Nanobody designs against a DUF2508 domain-containing protein

Target sequence: MFFQKKGKLRKEYDDNLIVLLEKVKNEWLRQKRMVEQSVEPSQDVLCSLKIAEAKYFFLLKEAKRRPVKMEQW

Starting nanobody, numbered sequentially along the chain: EVQLVESGGGLVQAGGSLRLSCAASGFTFSLNTMGWYRQAPGKQRVVVASIAMAGITDYPDSVKGRFTISRDNAKNTVYLQMNSLKPEDTAVYYCAKLDYRPPGIIPHWGQGTQVTVSS

All structures and changes in binding described here are predictions, not measurements.

1. Leu31Ile with Met53Tyr is predicted to improve binding over the start, and this design becomes the reference. In CDR1, Ile31 keeps leucine's contact with target Val35 and also reaches Leu49. In CDR2, Tyr53 lies against target Leu49 and Lys50 and hydrogen-bonds through its backbone to Glu53, as methionine does. Binder Pro102 also picks up target Leu29. Fuller hydrophobic packing may explain the gain, though neither edit can be credited alone.

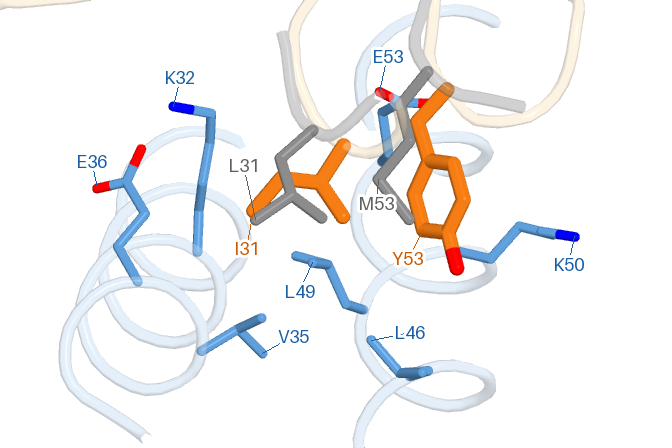
Leu31Ile and Met53Tyr near target Val35, Leu49 and Lys50, with old side chains gray, new ones orange and target residues blue. Each close-up shows one of several predicted models, with close polar atoms joined by dashes; the discussion ignores those that don't recur across predictions.

2. Ile56Asn with Pro107Glu is predicted to be severely damaging. No reliable binding pose emerges. In the reference, Ile56 of CDR2 covers a hydrophobic patch formed by target Ala54, Phe57 and Phe58, while Pro107 of CDR3 makes no consistent contact. A polar amide on that patch is the likelier cause, although replacing proline could also loosen CDR3.

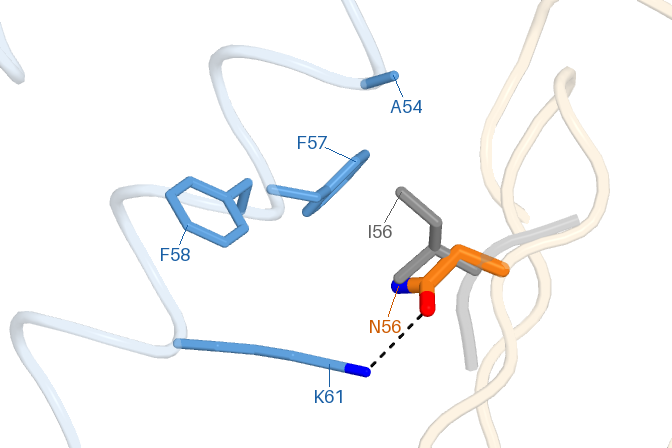
Ile56Asn beside target Ala54, Phe57, Phe58 and Lys61.

3. Thr28Ile is predicted to be advantageous and is carried forward. Threonine at this CDR1 position has no lasting contact with the target, whereas isoleucine rests against target Glu36. It probably extends the interface by covering the nonpolar stem of the glutamate.

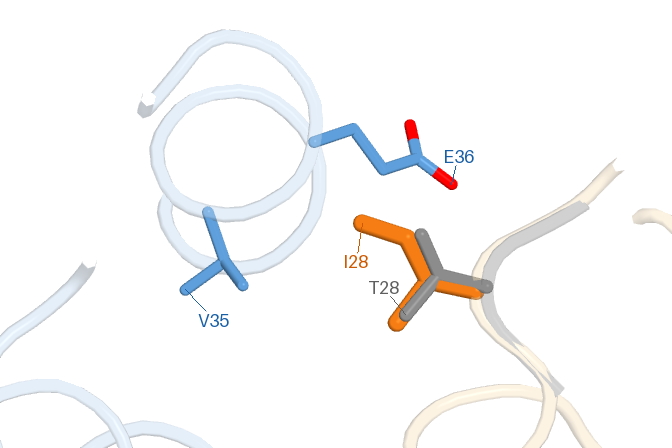
Thr28Ile next to target Val35 and Glu36.

4. Together, Ile31Tyr and Tyr100Phe are predicted to impair binding greatly. The nanobody cannot be placed with confidence. In the reference, Ile31 touches target Val35 and Leu49, and Tyr100 of CDR3 meets target Trp28, Leu29 and Phe57. A ring may be too bulky at binder position 31, or the Tyr100 hydroxyl may matter; this pair cannot separate the two.

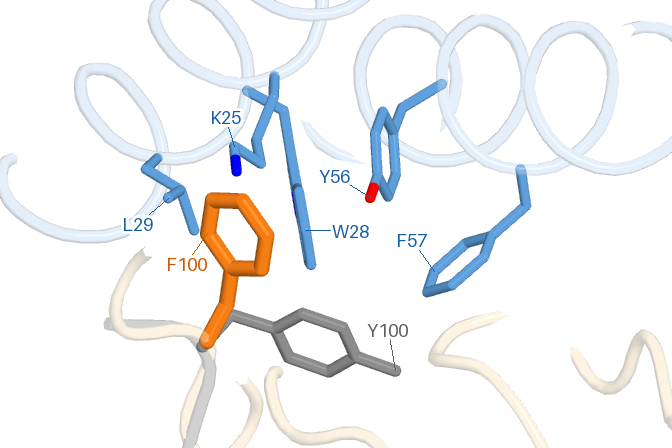
Tyr100Phe, overlaid on the reference pose, near target Trp28, Leu29 and Phe57.

5. Combining Ile31Gln with Asn32Tyr is predicted to be highly damaging, leaving no dependable pose. Glutamine brings a polar group to where isoleucine meets target Val35 and Leu49. Tyrosine replaces a compact CDR1 amide that hydrogen-bonds to target Lys32. Either change could unseat the loop.

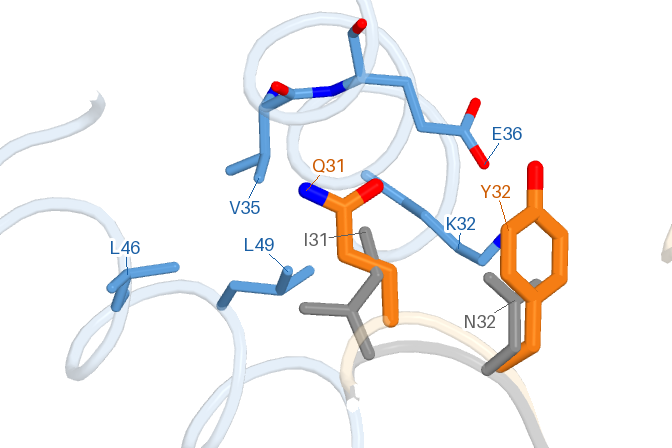
Ile31Gln and Asn32Tyr, overlaid on the reference pose, with target Lys32, Val35 and Leu49.

6. Ala54Trp plus Tyr100Phe is predicted to impair binding sharply. The modelled complex is too uncertain to assign new contacts. In the reference, binder Ala54 sits against target Lys50 with its backbone bonded to Glu53, a close approach that may leave no room for an indole. Removing the Tyr100 hydroxyl could contribute too.

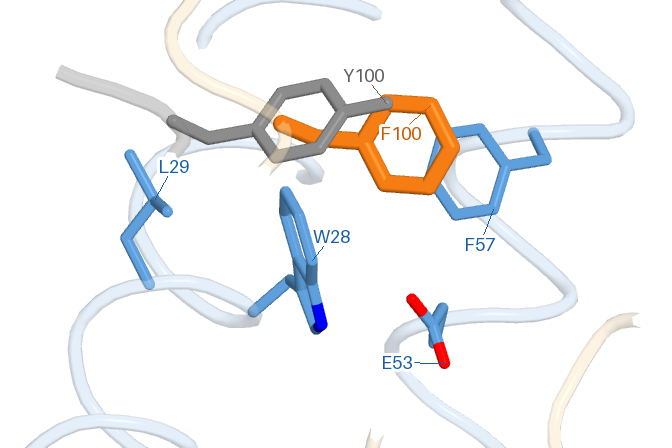
Tyr100Phe with target Trp28, Leu29, Glu53 and Phe57.

7. The design carrying Ile31Tyr and Asn32His is predicted to impair binding severely and has no settled pose. Both edits introduce rings into CDR1. Tyrosine may crowd target Val35 and Leu49, and histidine, although polar, may not reproduce the geometry of asparagine's hydrogen bond to target Lys32.

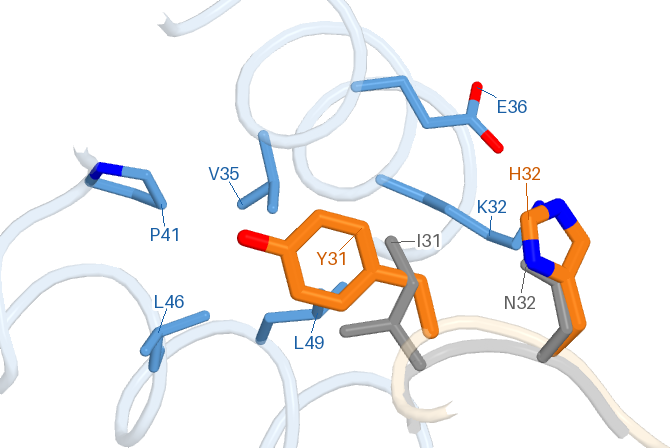
Ile31Tyr and Asn32His, superimposed on the reference pose, near target Lys32, Val35 and Leu49.

8. Pairing Ala54Trp with Tyr100His is predicted to be very damaging. No trustworthy pose results. Histidine offers a smaller, more polar ring than tyrosine to target Trp28, Leu29 and Phe57. However, this design shares Ala54Trp with design 6, so crowding near target Lys50 could account for both outcomes.

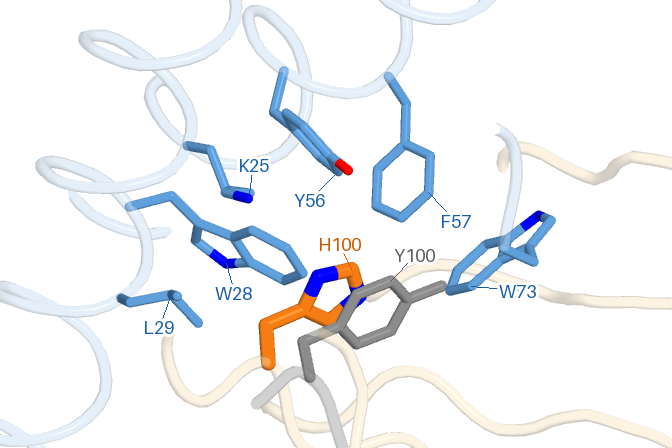
Tyr100His among target Trp28, Leu29, Tyr56 and Phe57.

9. Tyr53Gly is predicted to impair binding. Glycine preserves the backbone hydrogen bond to target Glu53 but gives up the packing against Leu49 and Lys50. This suggests that the side chain contributes beyond what the backbone supplies, though glycine's flexibility may add to the cost.

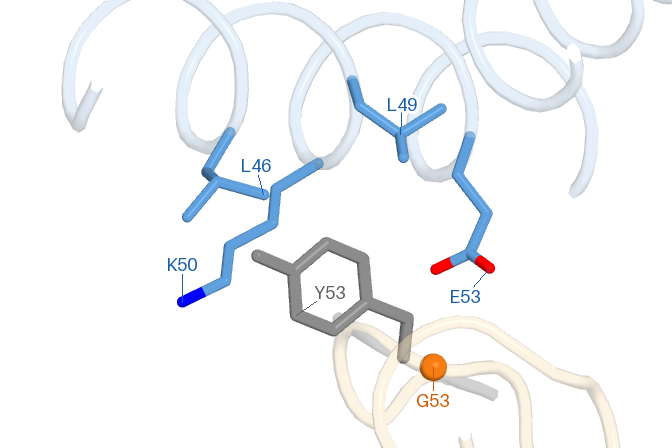
Tyr53Gly beside target Leu49, Lys50 and Glu53.

10. Ile28Val with Ala54Asp is predicted to be strongly damaging, and the binding pose becomes uncertain. Valine shortens the side chain that reaches target Glu36. Aspartate is the more suspect change: despite nearby target Lys50, it puts a negative charge where the binder backbone bonds to target Glu53, inviting repulsion.

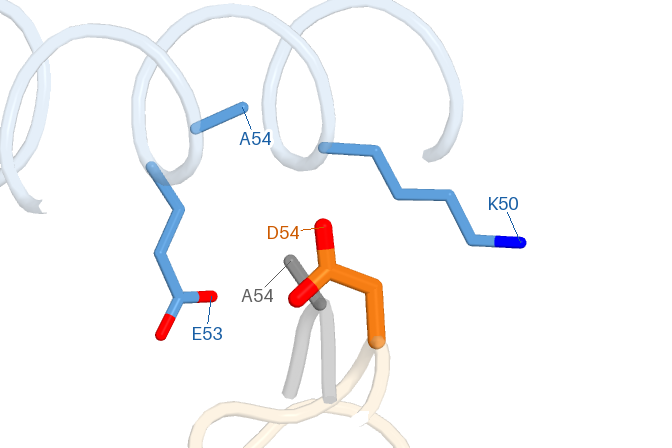
Binder Ala54Asp near target Lys50, Glu53 and Ala54.

11. Thr33Val with Tyr53Met is predicted to improve binding, and both edits enter the reference. Thr33 in CDR1 only grazes target Glu53 and Phe57, whereas valine settles against Trp28 and Phe57. Methionine, the starting residue, retains tyrosine's contacts with target Leu49, Lys50 and Glu53. Exchanging a hydroxyl for a methyl beside aromatic rings is a plausible source of the gain, but Thr33Val is not tested alone.

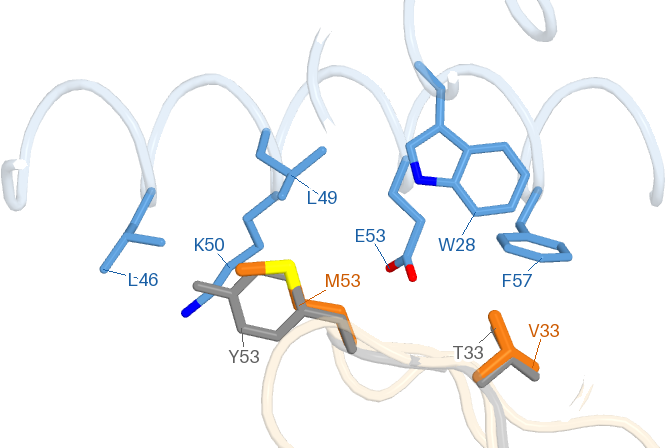
Thr33Val and Tyr53Met with target Trp28, Leu49, Lys50 and Phe57.

12. On its own, Ile31Phe is predicted to impair binding greatly, with no convincing pose remaining. Phenylalanine is hydrophobic like the isoleucine it replaces, so the site at target Val35 and Leu49 appears to select for size and shape as well. By analogy, Ile31Tyr could be enough to explain designs 4 and 7.

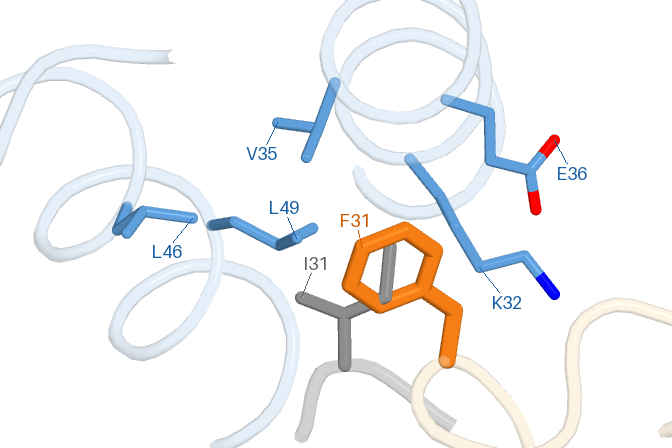
Ile31Phe near target Val35, Leu46 and Leu49.

13. Thr57Val is predicted to be tolerated, with binding about unchanged, and the reference keeps threonine. Either residue at this CDR2 position hydrogen-bonds to target Lys61 through its backbone, which probably explains why the swap matters so little.

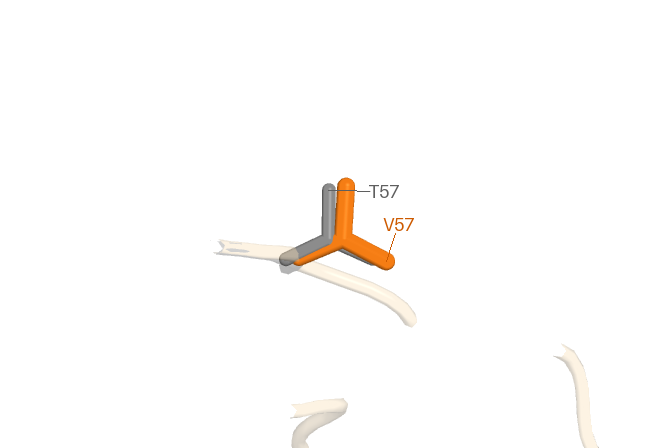
Thr57Val, with no target residue close enough to be drawn.

14. Introducing Ala52Ile and Met53Glu is predicted to be severely damaging. The nanobody has no well-defined placement. Ala52 of CDR2 fits against target Glu53 and Phe57 in the reference, where isoleucine may be too large. Glutamate replaces methionine's nonpolar surface at target Leu49 and Lys50, and may also repel target Glu53.

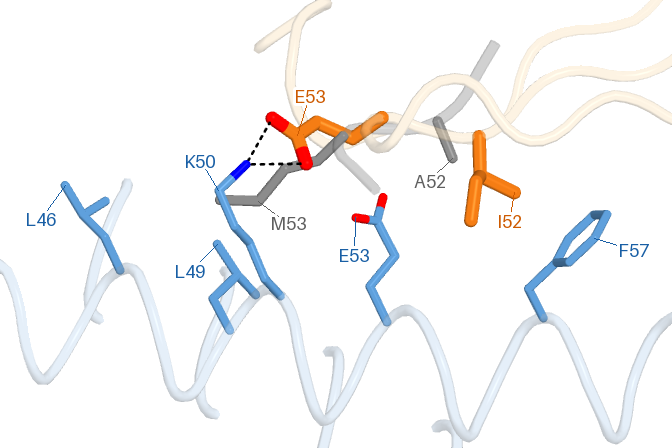
Ala52Ile and Met53Glu beside target Leu49, Lys50, Glu53 and Phe57.

15. Met53Trp is predicted to impair binding heavily. Tryptophan merely brushes target Glu53, losing the backbone hydrogen bond and the packing on Leu49 and Lys50. The nanobody shifts, and its Tyr100 parts from target Phe57. Since tyrosine fits this position, the difficulty is probably the larger fused ring rather than aromatic character.

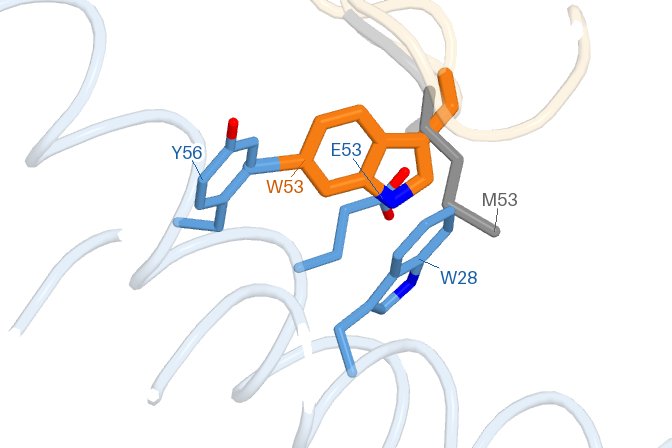
Met53Trp, with the reference binder overlaid on the new pose, near target Trp28, Glu53 and Tyr56.

16. Ile31Gln alongside Ala54Tyr is predicted to be highly damaging and yields no reliable pose. Glutamine likely suits target Val35 and Leu49 poorly, while tyrosine may overfill alanine's place by target Lys50 and Glu53. Their separate effects are unknown.

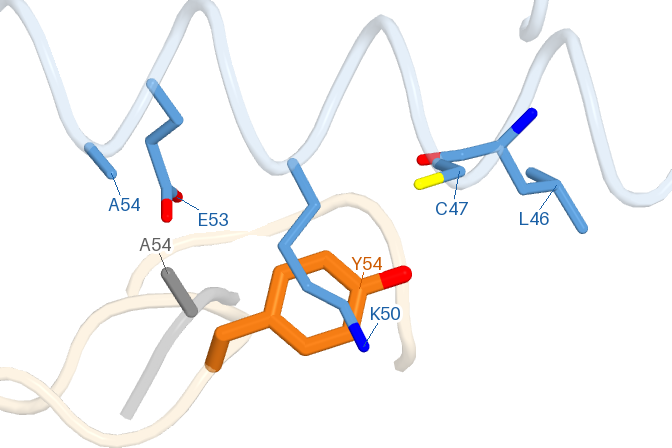
Binder Ala54Tyr, superimposed on the reference pose, near target Cys47, Lys50 and Glu53.

17. Ile31Glu with Ala54Asp is predicted to impair binding greatly. The nanobody adopts a different pose. Its Glu31 forms a salt bridge with target Lys61 and a backbone hydrogen bond to Lys64, in place of packing on Val35 and Leu49. Its Asp54 lies against target Arg65 instead of Lys50 and Glu53. These basic partners apparently do not make up for the lost interface.

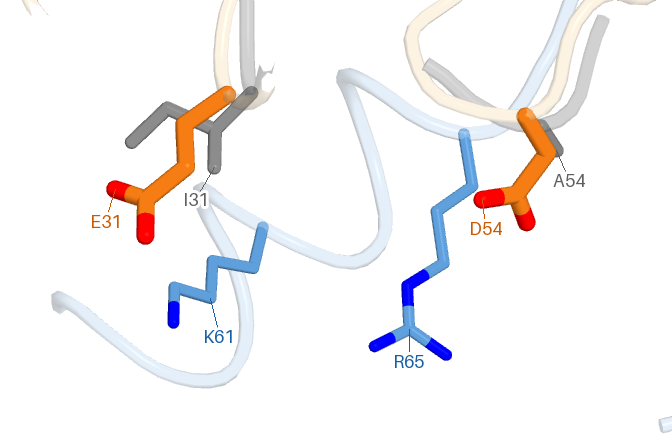
Ile31Glu and Ala54Asp, with the reference binder overlaid on the new pose, beside target Lys61 and Arg65.

The best overall is design 11, which differs from the start by Thr28Ile, Leu31Ile and Thr33Val and is predicted to bind far better: EVQLVESGGGLVQAGGSLRLSCAASGFIFSINVMGWYRQAPGKQRVVVASIAMAGITDYPDSVKGRFTISRDNAKNTVYLQMNSLKPEDTAVYYCAKLDYRPPGIIPHWGQGTQVTVSS

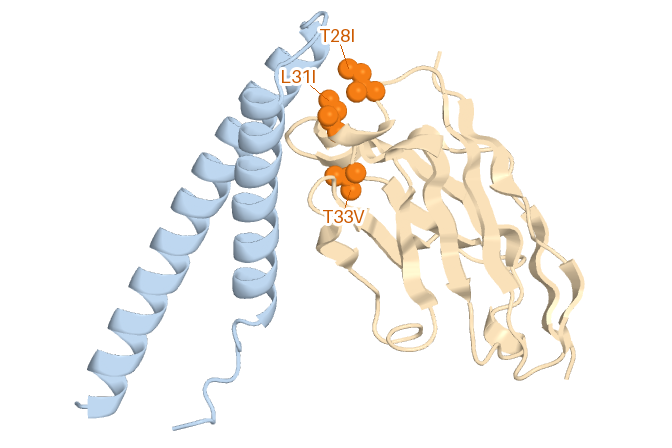
The final complex, with the target pale blue, the binder pale orange and the side chains changed by Thr28Ile, Leu31Ile and Thr33Val as orange spheres.

On this helical target surface, the predictions favor closely fitted hydrophobic side chains. In CDR1, that means Ile28 against target Glu36, Ile31 against Val35 and Leu49, and Val33 against Trp28 and Phe57. In CDR2, they favor small residues at 52 and 54, methionine or tyrosine at 53, and Ile56 on the patch around target Phe57 and Phe58. In CDR3, Tyr100 covers target Trp28, Leu29 and Phe57, with Pro102 also on Leu29. The polar links to preserve run from binder Asn32 to target Lys32, from the backbone of 53 and 54 to target Glu53, from the backbone of 57 to target Lys61, and from Asp58 to target Lys64 as a salt bridge.

The clearest things to avoid in the binder are phenylalanine at 31 and tryptophan or glycine at 53. The predictions also disfavor polar residues at 31 or 56, rings at 32, added bulk at 52 or 54, acids at 53 or 54, and replacement of Tyr100, although these cautions rest only on paired edits.